Client: An arginine stands among the largely hydrophobic strands of this site on RcoM, the CO-responsive transcriptional regulator of Rhodospirillum rubrum.

The target is: MDDFAYNLRRAETGVLLLADDLTVTAVSPGALSLLGLDKPGALLGRPILDLHPPPLRPKVAVLLKTARGPSGPAATAVLSLRGGPVLIRASALTGQGETAFALVLTAVGESRETKEGPSARPAPPGYLRKVPLGLGETTEFVDTAGVIYLEADGHYSRVHTAFGHSFCPLALAELERRLDPDQFLRVHRSYIVALAHVRAFRKRESGGLLVMDTGAGDLVPIGRAQVTRLRGLLAI

My 67-residue minibinder starts as: GERERRRREYVASTRAWFEQLTLEELEQIEQLFEEMVADGYVHLFPGGPQRRFYEALTEVLAEMRAQ

Here is the predicted structure of the unmutated complex.
């Protein structure tokens, strides 16, 4: 299974407009595509919250509550949709007649078109410079230099920094593709580490443990095959 | 070719959709999209669908502002 199958269809951008009562008043062709729907009638006139599986409804509700608040930045959320993860950025409109919210949706990850090679898309020349953190009244990003390690969390990731950890809307497989392999290494199915923030390596019979440069000295497992690669990258 | 025709059809339908919106709605969409570009979530690669979306949006905005 390709966790991050970013193809041309997934790179589409969509728009939803909502009334004050959260009913959908407009849906763009790109939004239909991202949501896996054939016709605008599947959405028009319906409450947006009723269109999501129950586990996703709290995320959408928080997104819209944040967007309605007095904060300056627009609210952001990521939803796990049929075609893959979709980032949604939302804001409230003031003084409008019927439209109270605008939502812009995009597939998460690289939307690069390549004509070369059948061997899948190569790593993009522009690695991420920032990793997005969580939802809330404050939309945060961390420079990749501040990322100590990343941990799988279901379909998403947990980003560990000097200040603790936060939700990241990108899955680990997507992060692996989008982060510079000279700076980050997938050391375990559940972990990517920043090489600059590995404090120590503790050898075990089968692989080992990495001591990360967090306040608590968090331990990250590393598999035997990746120990060999780590030694090459760190010259140890 | 066929891929270019499908892209032109997508842009035309997206553009036609934008023409149904108010100026204020379009300006809010533009602001949100530009913020997503600035934050690194959207990349305007030449020939990419996100760039085509942005071009359609800004063309309609320019036309509405000229009225």
């Amino acid at each position: 299974m390709d966790d991050f199958a970013y193809n041309l269809r997934r790179a589409e951008t969509g728009v939803l407009l909502l009334a004050d009562d959260l009913t959908v008043t407009a849906v763009s062709p790109g939004a239909l595509s991202l949501l896996g729907l054939d016709k605008p009638g599947a959405l028009l006139g319906r409450p947006i919250l009723d269109l999501h599986p129950p586990p996703l409804r709290p995320k959408v509700a928080v997104l819209l509550k944040t967007a309605r608040g007095p904060s300056g930045p627009a609210a952001t959320a990521v939803l796990s949709l049929r075609g893959g993860p979709v980032l949604i950025r939302a804001s409230a409109l003031t003084g409008q007649g019927e439209t109270a919210f605008a939502l812009v949706l995009t597939a998460v990850g690289e939307s690069r078109e390549t004509k070369e090679g059948p061997s899948a898309r190569p790593a993009p020349p522009g690695y991420l410079r920032k990793v997005p953190l969580g939802l809330g009244e404050t939309t945060e990003f961390v420079d990749t230099a501040g990322v100590i390690y990343l941990e799988a969390d279901g379909h998403y990731s947990r980003v560990h920094t000097a200040f603790g950890h936060s939700f990241c809307p990108l899955a680990l497989a997507e992060l692996e593709r989008r982060l510079d392999p000279d700076q980050f290494l997938r050391v375990h199915r559940s972990y990517i580490v920043a090489l600059a923030h590995v404090r120590a390596f503790r050898k075990r019979e089968s692989g080992g443990l990495l001591v990360m440069d967090t306040g608590a000295g968090d331990l990250v497992p590393i598999g035997r095959a990746q120990v060999t690669r780590l030694r090459g990258l760190l010259a140890i | 070719g066929e891929r270019e025709r499908r892209r032109r059809e997508y842009v035309a339908s997206t553009r036609a959709w934008f023409e149904q919106l108010t100026l204020e709605e379009l300006e809010q969409i533009e602001q949100l999209f530009e913020e997503m570009v600035a934050d690194g979530y959207v990349h305007l690669f030449p020939g990419g669908p996100q760039r085509r979306f942005y071009e359609a949006l800004t063309e309609v905005l320019a036309e509405m502002r000229a009225q």

How do they meet?

Consultant: That arginine, target R89, forms salt bridges with E35 and D39 on binder helix 2, while the binder's L32 and M36 pack against it and the surrounding strands. On helix 1, W17 covers target V15 and A26 to P29. All structures and outcomes here are computed, and none has been checked by experiment.

Client: What happens with R3I and S13K in helix 1, plus F45Y in the loop after helix 2?

Consultant: Predicted binding is far weaker. I3 reaches target D2, F4 and A5, and Y45 hydrogen-bonds to the backbone of target R121, but the binder shifts and loses packing on target T99 and T106. No single mutation can be blamed.

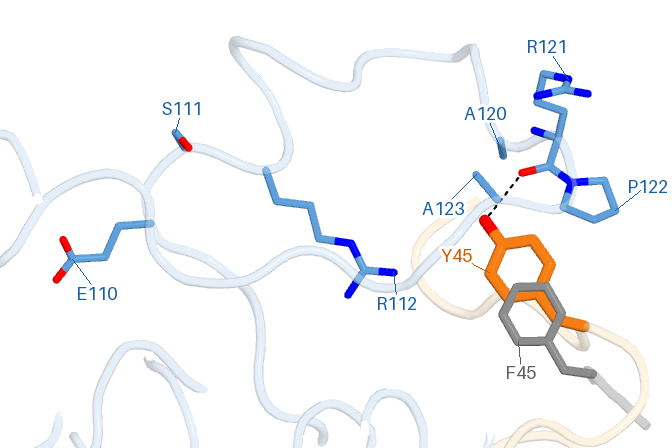
F45Y near target R121 and P122, with the old side chain gray, the new one orange and target residues blue. In every panel, a dashed line is a polar contact in that particular model; the discussion ignores those that don't recur across predictions.

Client: And R3H, E35Q and the loop mutation Y41V?

Consultant: This mutant comes out far behind in the prediction. Neutral Q35 loses the salt bridge to target R89, and the smaller V41 leaves target L87 and P132 for R89, A162 and F163 as the pose shifts. Either loss could matter.

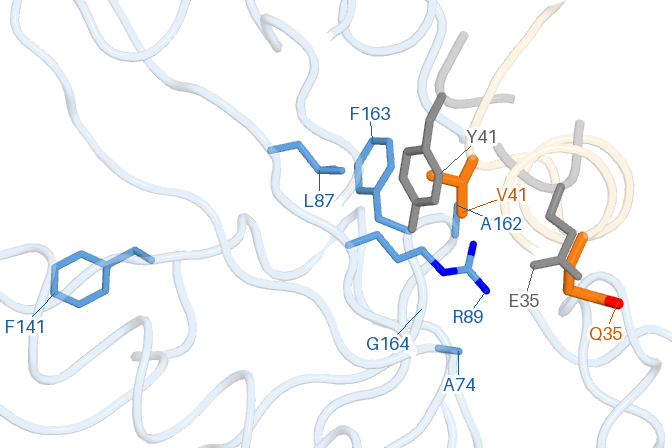
Y41V and E35Q with target L87, R89, A162 and F163.

Client: What about L32Q with E35I?

Consultant: The modelled interface deteriorates sharply. L32 normally nestles against target R89, A90, A102 and V104. The mutant docks differently, with Q32 hydrogen-bonding to target S28 and I35 against target P29. Plausibly, a polar amide suits leucine's patch poorly, and isoleucine cannot pair with arginine.

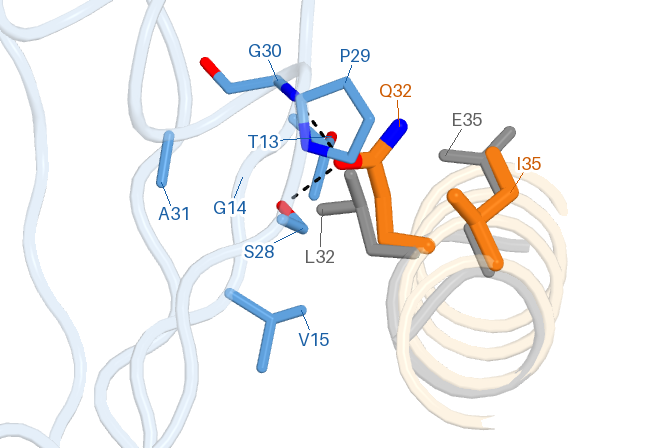
L32Q and E35I near target V15, S28 and P29, with the parent overlaid on the new pose.

Client: How does W17F fare alone?

Consultant: Computed binding goes down steeply, and the binder has no reliable placement. Tryptophan provides a broad ring and a hydrogen bond to the backbone of target V27. Phenylalanine is smaller and lacks the ring NH, which probably explains the drop.

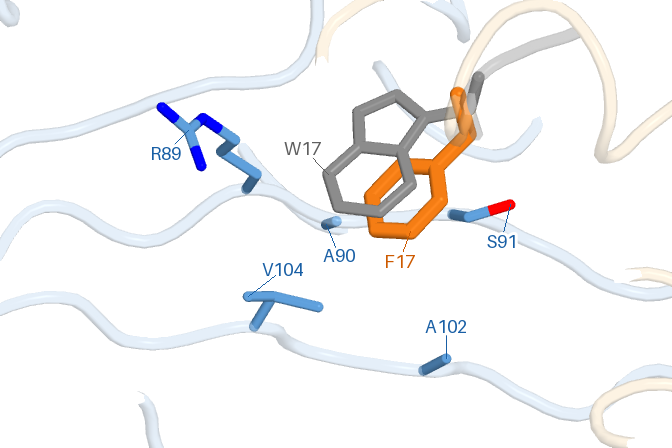
W17F near target R89, A102 and V104, with the parent overlaid on the new pose.

Client: What of S13K with E24A and Q28K in helix 2?

Consultant: Predicted binding is stronger, and this mutant becomes the parent. In a shifted pose, K28 keeps glutamine's contacts with target S91 and L93 and adds packing on S91, perhaps through its longer hydrocarbon stem. Position 24 trades target L93 for Q96, while 13 still only grazes target P29. The credit belongs to the set.

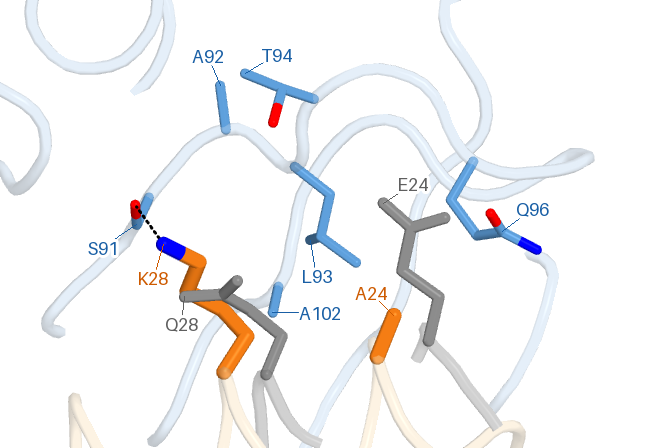
Q28K and E24A with target S91, L93 and Q96.

Client: And R5W with E9N, in helix 1?

Consultant: Computed binding is essentially unchanged, so the parent stays. Neither original residue holds the target, W5 merely brushes target Y6, and N9 finds no partner.

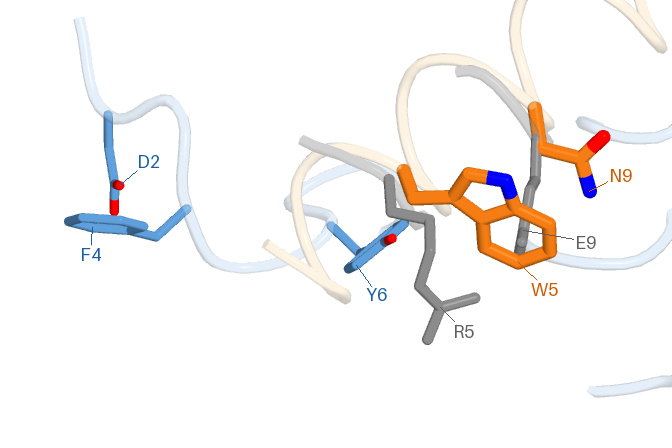
R5W and E9N with target D2, F4 and Y6.

Client: What does G48T do, just before helix 3?

Consultant: It is expected to be a weaker binder. T48 reaches target A216, but the binder shifts, losing M36's contact with target L87 and V42's with target T106. Glycine may allow a turn that branched threonine disturbs in this parent.

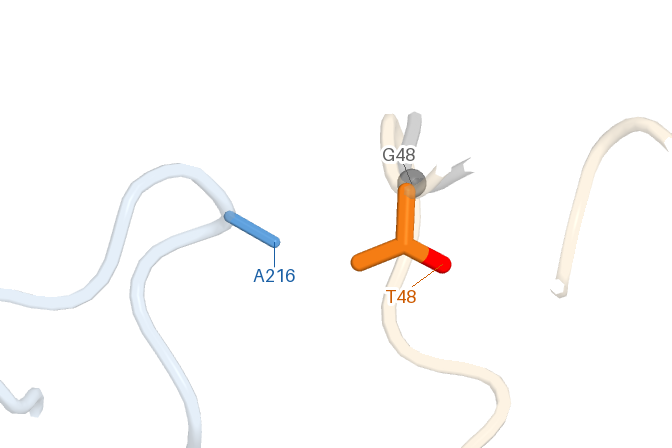
G48T beside target A216, with the parent overlaid on the new pose.

Client: And R3I by itself?

Consultant: It comes out slightly ahead in the prediction and is carried forward. Arginine has no lasting partner, whereas isoleucine rests against target F4, a reasonable hydrophobic match. Farther away, binder Y41 gains target P132, and binder H43 hydrogen-bonds to target R178.

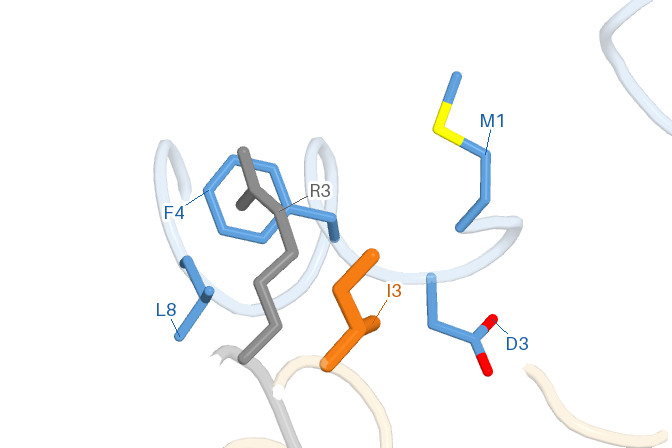
R3I with target M1, D3, F4 and L8.

Client: How about D39W, at the end of helix 2?

Consultant: Predicted binding holds about level, and the mutation is not kept. The salt bridge gives way to packing on target T76, R89, K130 and F141, while those Y41 and H43 contacts disappear. Gains and losses seem to cancel.

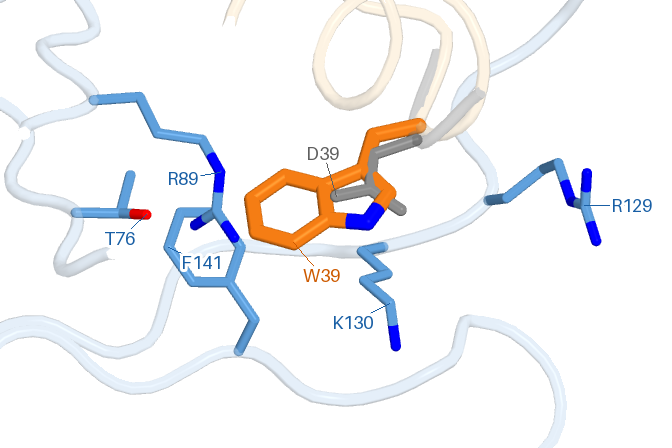
D39W with target T76, R89, K130 and F141.

Client: What does F45Y do alone?

Consultant: The modelled interface is about as good as before, so the parent stands. F45 lies along the target's proline-rich stretch from P122 to P125. Tyrosine retains P122 and A123, with no evident benefit from its hydroxyl.

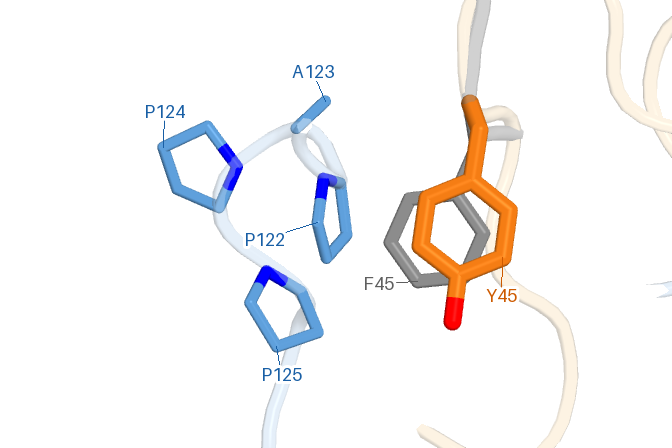
F45Y beside target P122 to P125.

Client: And F45Y together with G48T?

Consultant: The prediction is roughly a tie, and the pair is set aside. Y45 hydrogen-bonds to the backbone of target P122 and A123, but binder Y41 loses target P132. T48 has no stable contact, so its earlier cost appears to depend on context.

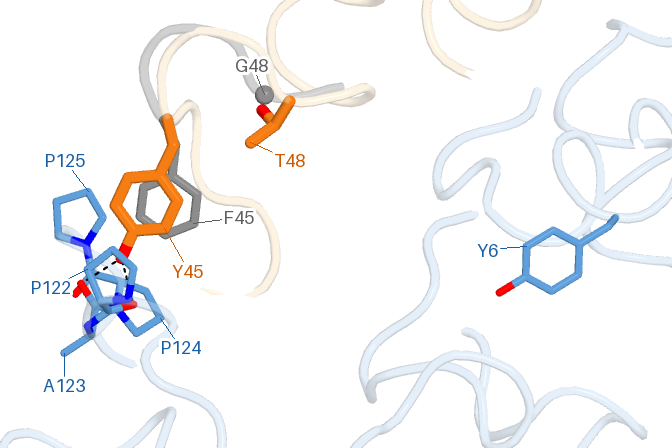
F45Y and G48T with target Y6 and P122 to P125.

Client: What about T14V in helix 1 with D39Y?

Consultant: Computed binding goes down. V14 loses a faint touch on target P29, and Y39 abandons the salt bridge for target G146 and F163 as the binder shifts. Since D39W is tolerated, losing the charge is unlikely to be the whole explanation.

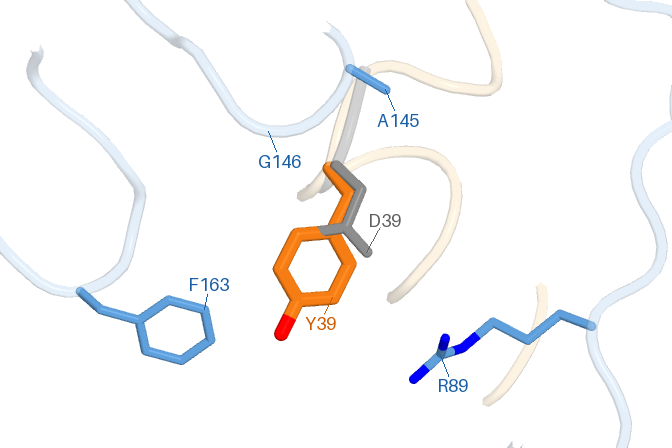
D39Y with target R89, G146 and F163, with the parent overlaid on the new pose.

Client: And R6Y in helix 1 with M36E?

Consultant: Predicted binding hardly moves, and the parent remains. E36 gives up methionine's packing on target V104 and T106 but forms a salt bridge with R89, which may compensate. The binder's new Y6 also meets target L8.

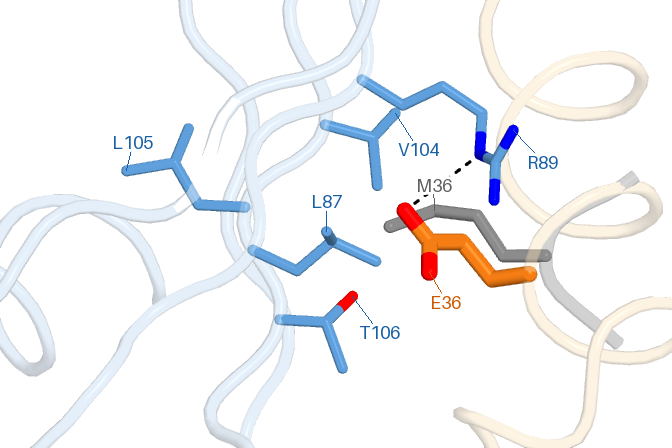
M36E with target L87, R89, V104 and T106.

Client: What of R6V, A38L and F53T, one in each helix?

Consultant: That mutant falls behind in the prediction. F53 covers target T13 and V15, whereas the small threonine scarcely reaches T13, and the pose shifts. V6 has no partner and L38 keeps a backbone hydrogen bond to target R129, so the missing ring is the likeliest cause, though it is not isolated.

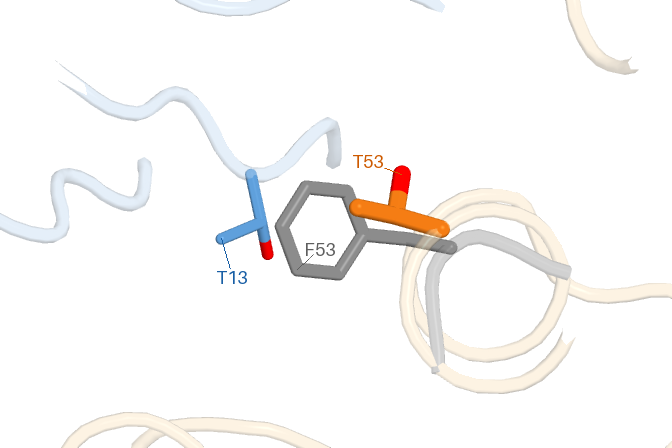
F53T beside target T13, with the parent overlaid on the new pose.

Client: How do K28Y, G48F and F53S fare?

Consultant: Predicted binding is much weaker, with no dependable pose to read contacts from. The mutant replaces the lysine lying on target S91, L93 and A102, enlarges the loop glycine and removes the ring at 53. Any of these could contribute.

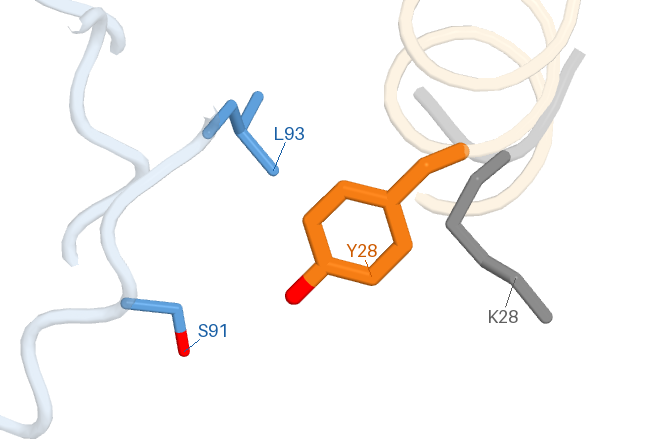
K28Y near target S91 and L93, with the parent overlaid on the new pose.

Client: And W17F with G48T?

Consultant: It is expected to be a far weaker binder, and its placement is uncertain. This matches W17F alone, again suggesting that tryptophan's packing and its hydrogen bond to target V27 anchor the binder.

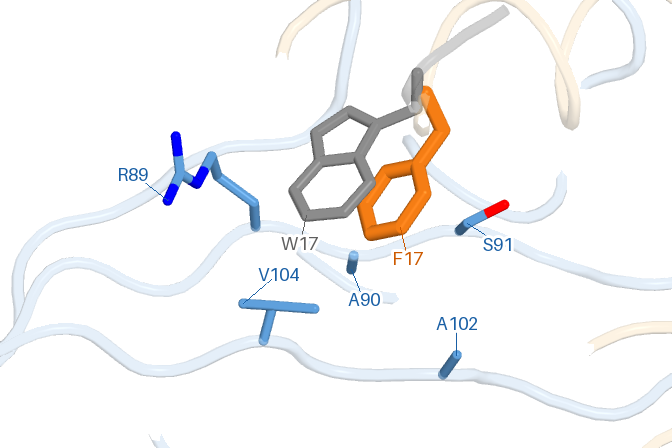
W17F near target R89, S91 and V104, with the parent overlaid on the new pose.

Client: What about F45Y with R52W in helix 3?

Consultant: The modelled interface improves slightly, and both mutations are kept. Y45 lies on target P124 and P125, and binder Y10 gains a hydrogen bond to target E12. F45Y alone is neutral, which points to W52 or the pairing. Yet neither arginine nor tryptophan at 52 holds the target, so the contacts leave the gain largely unexplained.

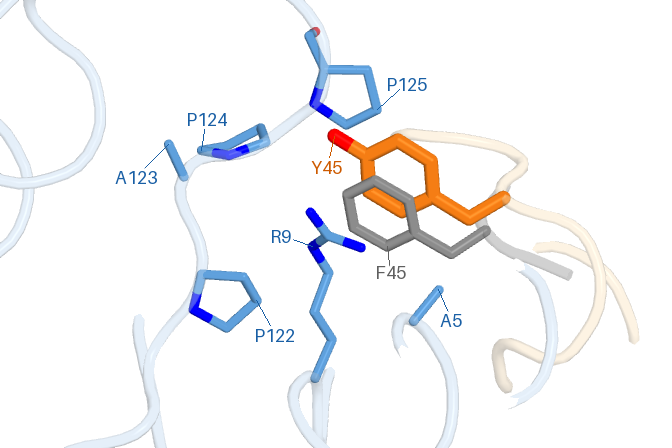
F45Y with target A5, R9 and P122 to P125.

Client: Which design is best overall?

Consultant: That one, carrying R3I, S13K, E24A, Q28K, F45Y and R52W. Its modelled interface is confident, and its predicted binding is far stronger than the start's.

Its sequence is: GEIERRRREYVAKTRAWFEQLTLAELEKIEQLFEEMVADGYVHLYPGGPQRWFYEALTEVLAEMRAQ

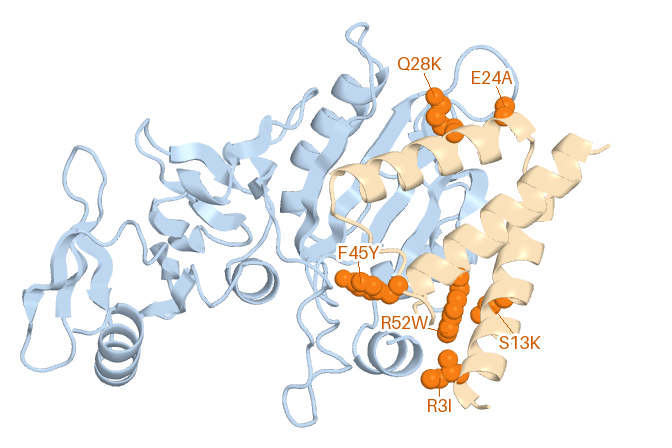
The final complex, target pale blue and binder pale orange, with side chains changed from the start as orange spheres.

Client: So what does this target want from a binder?

Consultant: The predictions favor tryptophan at 17, spanning target V15 and A26 to P29 and hydrogen-bonding to the backbone. From combined mutations, they also favor leucine at 32 on the hydrophobic strands, glutamate at 35 against target R89, tyrosine at 41 on target L87 and P132, and phenylalanine at 53 over target T13 and V15. Lysine at 28 helps in company with K13 and A24, and isoleucine at 3 adds a little. Positions 36, 39 and 45 tolerate some substitutions that stay on their patch.

They disfavor phenylalanine at 17 and combinations that make 32 polar, neutralize 35 or shrink 41 or 53, and glycine is the safer choice at 48. Context matters too: R3I, S13K and F45Y together are predicted to weaken the start greatly, yet all three belong to the best design.